A phenylalanine on an aspartate-rich loop is the most distinctive residue of this site on a bacterial DUF3846 domain-containing protein. The binder is a 91-residue miniprotein. All structures here are computed, and every change in binding is a prediction rather than a measurement.

Target sequence: MAAETKRLGLIELTGKHLLEGLSRMKAFLIDPAARTVTAYNFYGHQDDIAKAIECSDVHSIRVTSNETLYVDDNGLFNDEKLDHPWELVGYDSPLVGKALLLGCDAAGDIVPSNYERIKEMVFWRTEAEASVMFSWR

Starting binder: MRIRLRTDDEALAAISRFAADERRRRASRAAVRRFLRLARKNELVSIEADIDGKRITIAVVARNGNRRRLVLRVAEGGRLVVSVQRVRRED

The two are predicted to dock like this:
């Protein structure tokens, strides 16, 4: 990951012509506060995923052989994100914060996703359930 | 079994012993790896373990004074789950 992102740093220096050259990638954004899973035009490199989902550290979950979900790795330690927990089918631990679904190729590079079934794999928890899940009060 | 562990090393050894159970390790490897990663990334202030055969609870304090108990527990169906609980000052 780090070695490949060094090469892409040059692209960031040339401005909006390279953004157009990078093309938008169709992704899916999971927004727990809004309770939505929506098609999302992702612009950027793998390093920009953290900005898109508003976290400092990203963790990846393989959803299928071709689809990777990027989640907030440290979100459970952010009080503001604990009010909107959600679950992913097949994943055992609660998730919080935004997440981004992208495709992945055989080399591990991010590619666009058309995996609409992600909309059926997300389950929202209520604030009352969150209070039980995370509170000692 | 209710055990209060006093050091990070004792807690990690208890978690490792629990995870080394063949059945639990096979079913729960991802959860244990995530638990250990989160424990390393956040400043650990105190460790408590409540081992009653099915779960371990470890207290971890996040940076900026926000207290959390990082929990590794057995969910319905026997899989391990990573979660957090807020720690009251007197917990």
């Amino acid at each position: 990951m780090a070695a490949e992102t060094k090469r892409l740093g040059l692209i960031e220096l040339t401005g909006k012509h390279l953004l157009e050259g990078l093309s938008r990638m169709k992704a899916f954004l999971i927004d727990p506060a809004a309770r939505t899973v929506t098609a999302y035009n992702f612009y950027g490199h793998q390093d920009d995923i953290a900005k898109a989902i508003e976290c400092s550290d990203v963790h990846s979950i393989r959803v299928t052989s071709n689809e990777t979900l990027y989640v907030d790795d440290n979100g459970l330690f952010n009080d503001e994100k604990l009010d909107h927990p959600w679950e992913l089918v097949g994943y055992d631990s609660p998730l919080v914060g935004k997440a981004l679904l992208l495709g992945c190729d055989a080399a591990g590079d991010i590619v666009p996703s058309n995996y609409e079934r992600i909309k059926e794999m997300v389950f929202w928890r209520t604030e009352a359930e969150a209070s039980v899940m995370f509170s000692w009060r | 079994m209710r055990i209060r562990l006093r050091t990070d090393d004792e807690a990690l050894a208890a978690i490792s012993r629990f995870a080394a159970d063949e059945r639990r390790r096979r079913a729960s490897r991802a959860a244990v790896r995530r638990f250990l990663r989160l424990a390393r990334k956040n400043e650990l202030v105190s460790i408590e373990a409540d081992i009653d055969g099915k779960r371990i609870t470890i207290a971890v304090v996040a940076r900026n004074g926000n207290r959390r108990r990082l929990v590794l527990r057995v969910a319905e169906g026997g899989r391990l789950v990573v979660s957090v609980q807020r720690v009251r000052r007197e917990d």

At the start, the binder's second helix faces the target's Asp57 and Asp73, its fourth strand touches target Phe77, and its fifth strand runs along the target's C-terminal residues. Each step mutates the reference, the best binder so far, and is compared with it.

## Step 1: Lys41, Ser83, Gln85

The mutations are Lys41→Arg, Ser83→Val and Gln85→Glu. Lys41 forms salt bridges with target Asp57 and Asp73, Ser83 only grazes the target, and Gln85 rests on target Trp136. The modelled interaction gets weaker, and the starting design stays the reference. No reliable pose emerges to show which mutation is responsible.

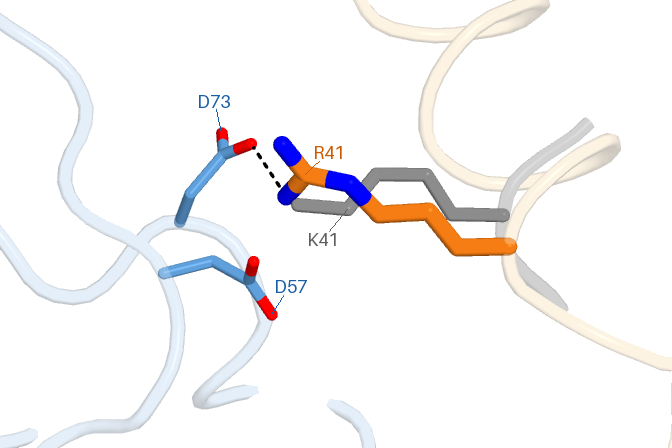
Lys41→Arg near target Asp57 and Asp73, with the old side chain gray, the new one orange and target residues blue. Dashes in these pictures mark polar contacts in a single prediction; the text goes by what most predictions agree on, which may be fewer bonds.

## Step 2: Ala31, Leu38, Lys41

Ala31→Ile, Leu38→Met and Lys41→Arg all lie on the second helix. Ala31 has no lasting contact, Leu38 brushes target Asp73, Asn74 and Phe77, and Lys41 holds its salt bridges. The set is predicted to boost binding greatly and is carried forward.

Ile31 reaches target Asp92, and Met38 lies against target Asp73, Asn74, Leu76 and Phe77. Arg41 keeps the salt bridges and adds a hydrogen bond to the Asp73 backbone. Binder Arg34 now engages target His59, Asp72 and Asp73, although some strand contacts lapse. A better-seated helix probably explains the gain, with the credit shared.

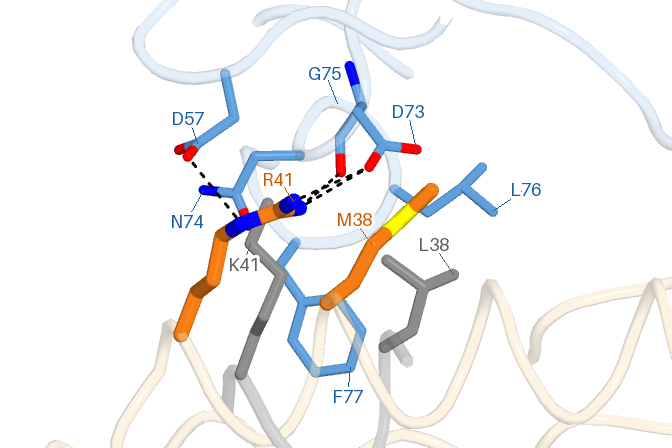
Leu38→Met and Lys41→Arg beside target Asp57 and the stretch from Asp73 to Phe77.

## Step 3: Asn42, Val87

Asn42→His changes a loop residue that hydrogen-bonds to target Asn74 and touches Phe77. Val87→Phe changes a strand residue in faint contact with target Trp136 and Arg137. The pair is computed to be favorable and joins the reference. His42 preserves asparagine's contacts, while Phe87 packs against target Arg137. Either ring may offer a broader contact surface.

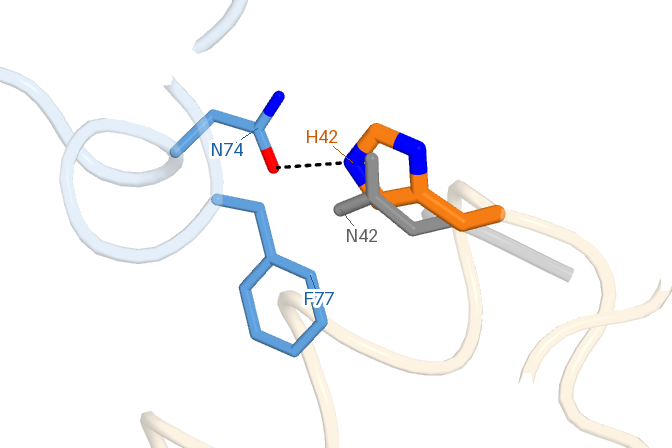
Asn42→His with target Asn74 and Phe77.

## Step 4: Arg68, Arg86

Next come Arg68→Phe and Arg86→Tyr. Both arginines pair with target Asp79. Arg68 also contacts target Phe77 and the Leu76 backbone, while Arg86 lies against target Leu82, Phe134 and Trp136 and hydrogen-bonds to the C-terminal backbone. The variant is expected to be a much weaker binder and is dropped. Its placement is uncertain, but stripping Asp79 of these positive partners is a plausible cause.

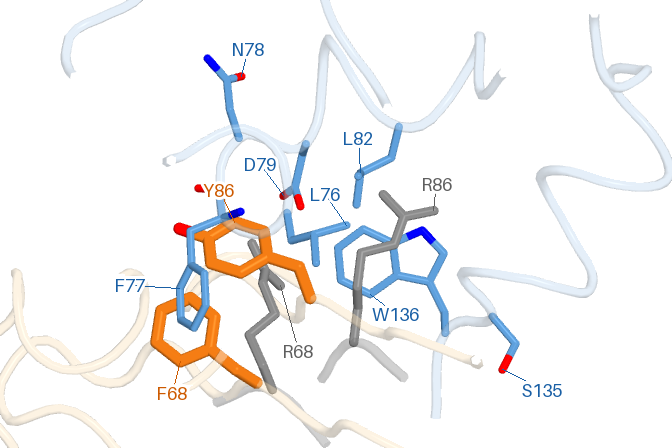
Arg68→Phe and Arg86→Tyr overlaid on the earlier pose, near target Phe77, Asp79 and Trp136.

## Step 5: Phe35, Arg37

Phe35→Trp enlarges a ring touching target Phe77, and Arg37→Gln neutralizes a partner of target Asp73. Together they are predicted to impair binding severely, so the reference stands. With no dependable pose, crowding and the lost salt bridge both remain possible explanations.

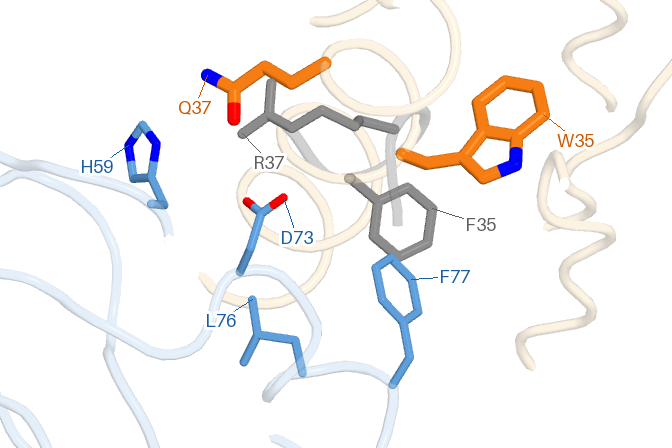
Phe35→Trp and Arg37→Gln near target His59, Asp73 and Phe77.

## Step 6: Arg69, Arg86

Arg69→Lys alters a positive residue near the like-charged target Arg137. Arg86→Ser shortens the side chain spanning target Asp79, Leu82, Phe134 and Trp136. The modelled interaction gets far weaker, and neither is kept. No convincing complex forms. Serine is the likelier cause, since it offers neither arginine's charge nor its reach.

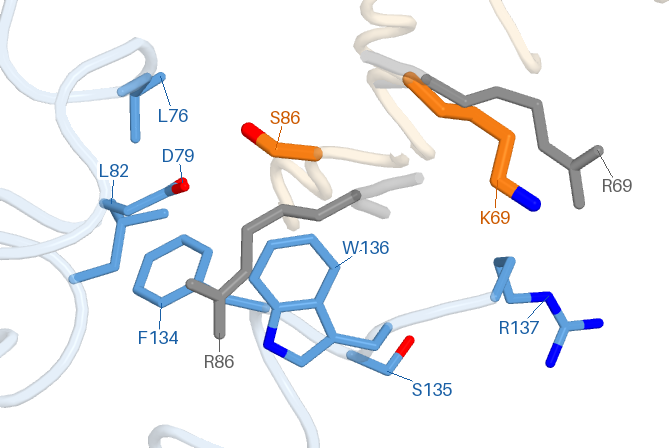
Arg86→Ser and Arg69→Lys overlaid on the earlier pose, near target Asp79, Trp136 and Arg137.

## Step 7: Val82, Arg86, Arg88

This step combines Val82→Ile, Arg86→Phe and Arg88→Gln. Val82 touches target Pro94, Arg86 pairs with target Asp79, and Arg88 rests on target Trp136. The combination is computed to be strongly unfavorable and is discarded.

Ile82 adds contact with target Ser93, and Gln88 with target Arg137. Phe86 keeps arginine's packing and main-chain pairing, but loses the Asp79 salt bridge and the hydrogen bond to the Phe134 backbone. This suggests that packing alone is insufficient here, though helix contacts shift too.

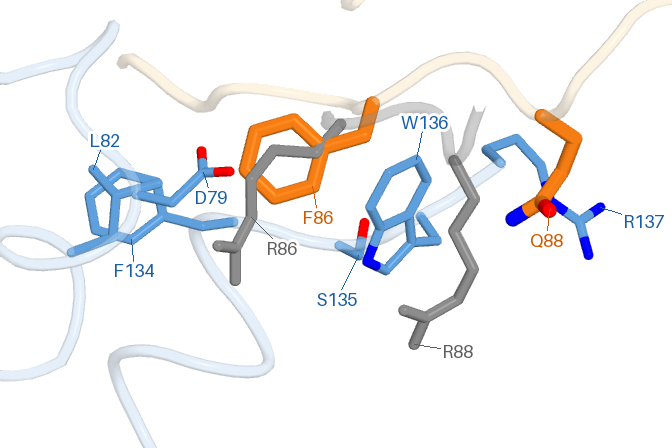
Arg86→Phe and Arg88→Gln with target Asp79, Phe134, Trp136 and Arg137.

## Step 8: Arg34, Ser83

Arg34→Gly removes a side chain that meets target His59, Asp73 and the Asp72 backbone. Ser83→Thr adds a branch beside target Met133. Predicted binding diminishes sharply, leaving the reference unchanged. The pose is unresolved, but glycine would forfeit those contacts and could destabilize the helix.

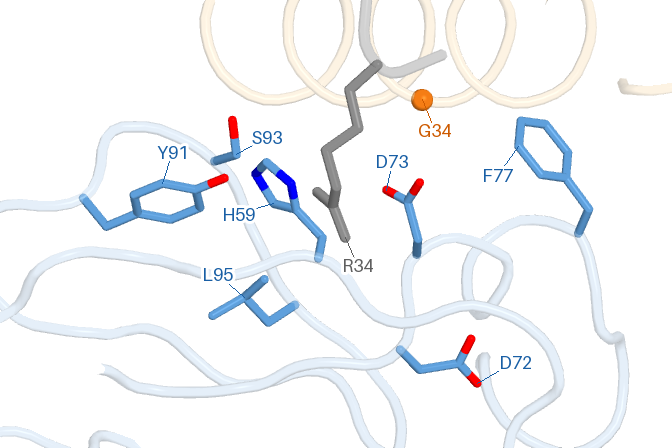
Arg34→Gly near target His59, Asp72 and Asp73.

## Step 9: Ala62, Ser83

Ala62→Leu lengthens a third-strand residue with no stable contact, and Ser83→Asn changes the neighbor of target Met133. This variant is expected to be a stronger binder and becomes the reference. Leu62 reaches target Phe77, Asn83 stays against Met133, and binder Arg41 gains a hydrogen bond to target Asn74. Extra hydrophobic cover for Phe77 is a reasonable explanation, though it is not isolated.

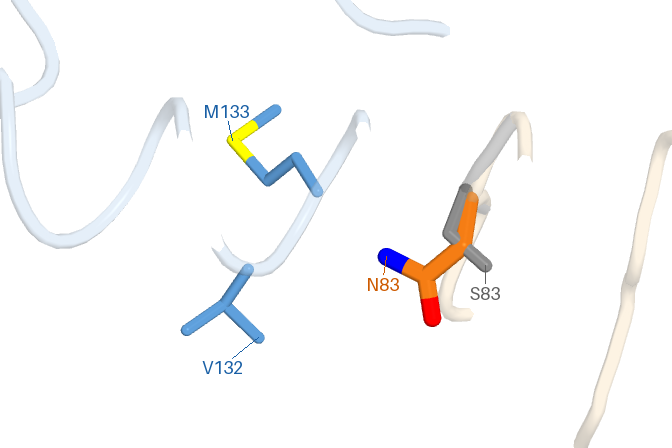
Ser83→Asn beside target Val132 and Met133.

## Step 10: Arg23, Met38, Leu62

The mutations are Arg23→Ser, Met38→Tyr and Leu62→Gln. Arg23 pairs with target Asp92, Met38 lies along the target's Asp73 loop, and Leu62 touches target Phe77. They are predicted to diminish binding greatly and are set aside. There is no trustworthy pose, but a rigid tyrosine and a polar glutamine may both fit poorly around Phe77.

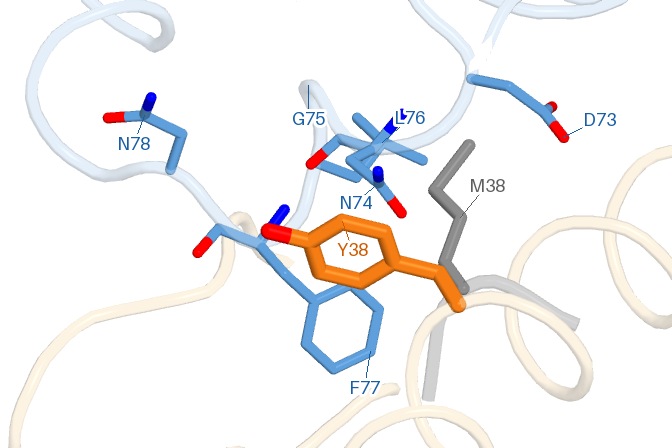
Met38→Tyr overlaid on the earlier pose, near target Asn74, Leu76 and Phe77.

## Step 11: Arg23, Arg37, Arg68

Arg23→Gln, Arg37→Tyr and Arg68→Leu replace partners of target Asp92, Asp73 and Asp79, respectively. Arg68 also touches target Phe77. The modelled interaction becomes much weaker, and the reference holds. The binder finds no clear position, perhaps because it loses so much positive charge opposite an acidic surface.

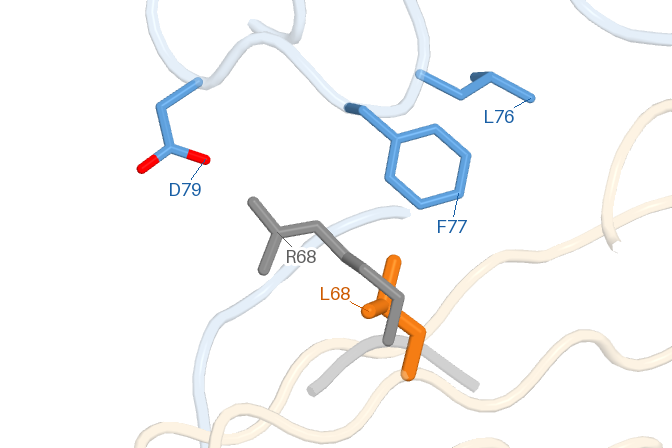
Arg68→Leu near target Leu76, Phe77 and Asp79.

## Step 12: Arg41, Arg86

Arg41→Ile replaces the residue linking target Asp57, Asp73 and Asn74, while Arg86→Glu reverses the charge facing target Asp79. The pair is computed to be highly unfavorable and is not retained. No firm pose results. Isoleucine cannot form salt bridges, and glutamate would probably repel Asp79.

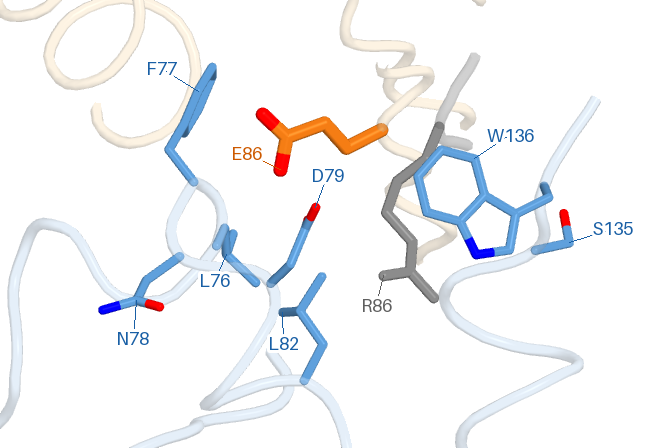
Arg86→Glu overlaid on the earlier pose, near target Asp79, Leu82 and Trp136.

## Step 13: Arg23, Arg86

Arg23→Met and Arg86→Tyr replace the residues paired with target Asp92 and Asp79. A far weaker binder is expected, so both arginines stay. Neither new residue keeps a lasting contact, and binder Arg34 loses its salt bridge to target Asp73. The disturbance thus appears to spread beyond the mutated positions.

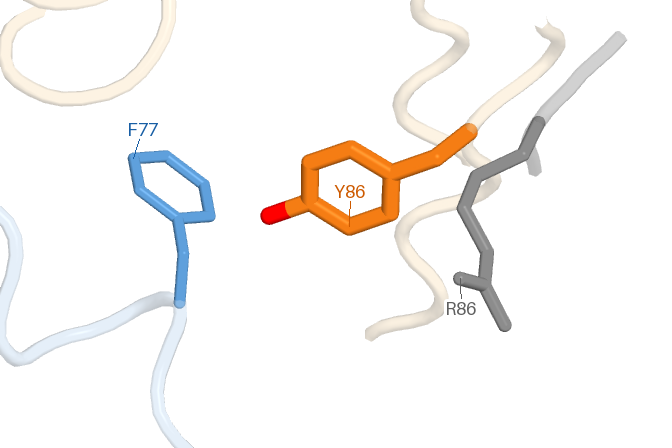
Arg86→Tyr with target Phe77, the old binder overlaid on the new pose.

## Step 14: Arg2, Phe35, Gln85

This step makes Arg2→Thr, Phe35→Gln and Gln85→Glu. Arg2 has no regular target contact, Phe35 touches target Phe77, and Gln85 lies against target Arg137. The set is predicted to improve binding and becomes the reference.

Thr2 remains out of contact, Gln35 hydrogen-bonds to target Ser93, and Glu85 adds a salt bridge to target Arg137. Binder Leu70 returns to target Phe77, while binder Arg23 lets go of target Asp92. The new polar pairings may drive the gain. With Arg41 and Glu85 both now accepted, Val83 becomes the main suspect in step 1, although the background differs.

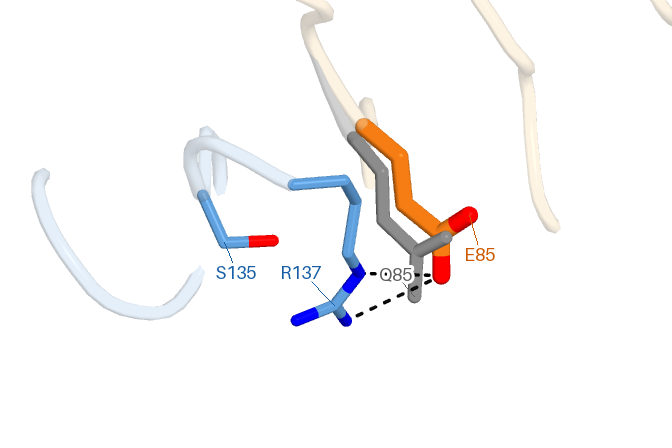
Gln85→Glu with target Ser135 and Arg137.

## Step 15: Met38, Glu85

Met38→Lys puts a charge against target Asn74, Leu76 and Phe77, and Glu85→Gln neutralizes the partner of target Arg137. Modelled binding weakens greatly, and both are rejected. Lys38 touches target Asp73 and Phe77 but misses Asn74 and Leu76, while Gln85 packs without a salt bridge. Because earlier references carried Gln85, the charge in methionine's hydrophobic niche is probably the larger cost.

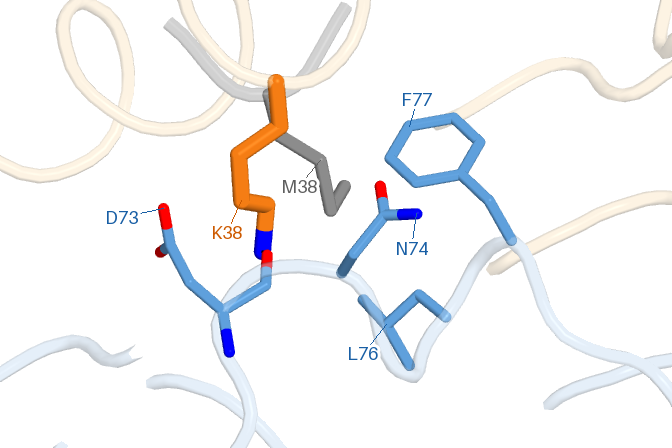
Met38→Lys with target Asp73, Asn74, Leu76 and Phe77.

## Step 16: Arg37, His42, Arg86

Here the mutations are Arg37→Leu, His42→Val and Arg86→Ser. Arg37 engages target His59 and Asp73, His42 meets target Asn74 and Phe77, and Arg86 pairs with target Asp79. They are predicted to impair binding heavily, and the reference remains. No credible pose appears, possibly because polar anchors disappear from both sides of the interface.

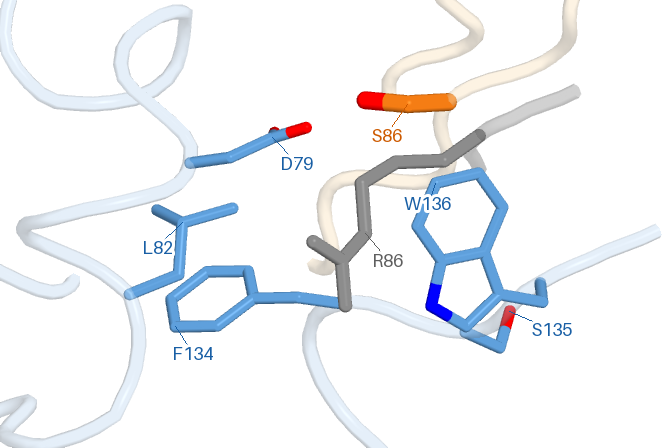
Arg86→Ser overlaid on the earlier pose, near target Asp79, Phe134 and Trp136.

## Step 17: Ile31, Arg37, Leu80

Ile31→Lys changes a residue lying on target Tyr91, Asp92 and Ser93. Arg37→Ser shortens the partner of target His59 and Asp73, and Leu80→Asn alters a residue grazing target Asp92. The set is computed to be very unfavorable and is dropped. The pose is undetermined, though lost packing and lost charge pairing could both contribute.

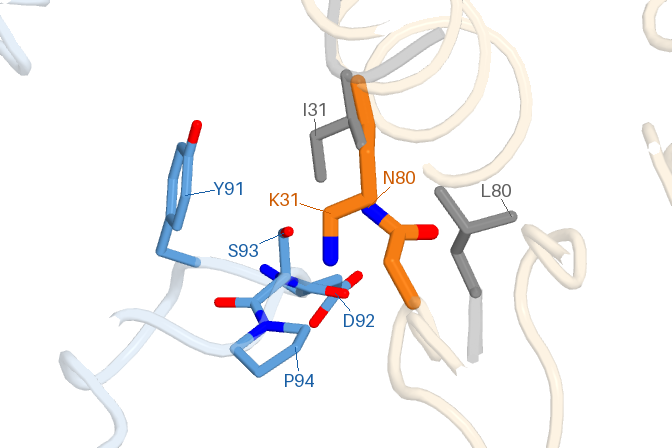
Ile31→Lys and Leu80→Asn overlaid on the earlier pose, near target Tyr91, Asp92 and Ser93.

## Step 18: Ile31, Ala39, Leu62

Ile31→Leu reshapes the side chain on the target's Tyr91 loop. Ala39→Asn and Leu62→Phe enlarge residues that respectively skim and press against target Phe77. The variant is expected to be a much weaker binder and is not adopted. Crowding around Phe77 is conceivable, but without a reliable pose the cause stays open.

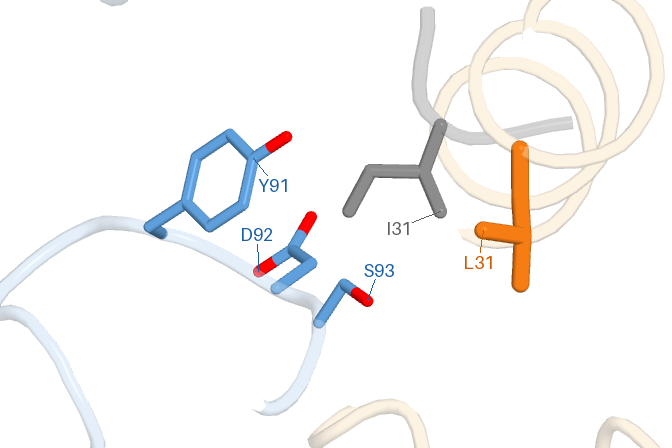
Ile31→Leu near target Tyr91, Asp92 and Ser93.

## The resulting design

The best design comes from step 14 and includes the mutations of steps 2, 3 and 9. It is predicted to bind far better than the start, with a confidently modelled interface.

Final binder: MTIRLRTDDEALAAISRFAADERRRRASRAIVRRQLRMARRHELVSIEADIDGKRITIAVVLRNGNRRRLVLRVAEGGRLVVNVERFRRED

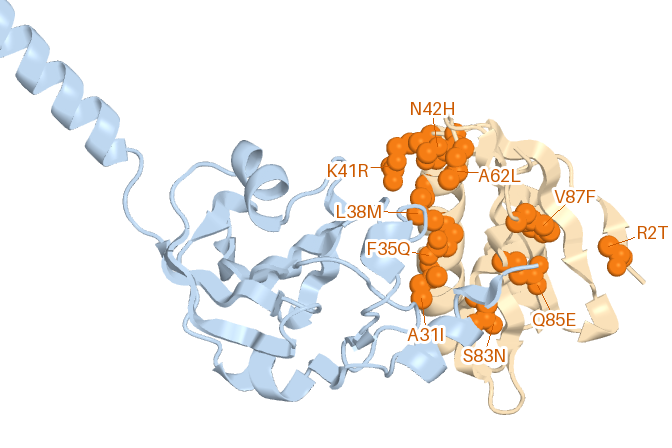
The final complex, with the target pale blue, the binder pale orange and side chains that differ from the start as orange spheres.

## What the target wants

The predictions favor arginines facing the target's aspartates: binder positions 34, 37 and 41 around Asp73, with 41 also reaching Asp57, and positions 68 and 86 at Asp79. Target Phe77 is best served by moderately sized hydrophobic side chains, namely binder Met38, Val60, Leu62 and Leu70, with His42 at the edge. The target's loop from Tyr91 to Pro94 suits packing by binder Ile31 and Val82 and a hydrogen bond from Gln35. Binder Val84 and Arg86 pair through their backbones with the target's C-terminal segment, where Arg137 accommodates binder Glu85 and Phe87.

The predictions argue against replacing those anchoring arginines, especially Arg86, which is lost only in much weaker variants. They also disfavor charge or an aromatic ring at binder position 38, and glutamine or phenylalanine at 62. Every mutation was tested alongside others, so these preferences are inferences from combinations.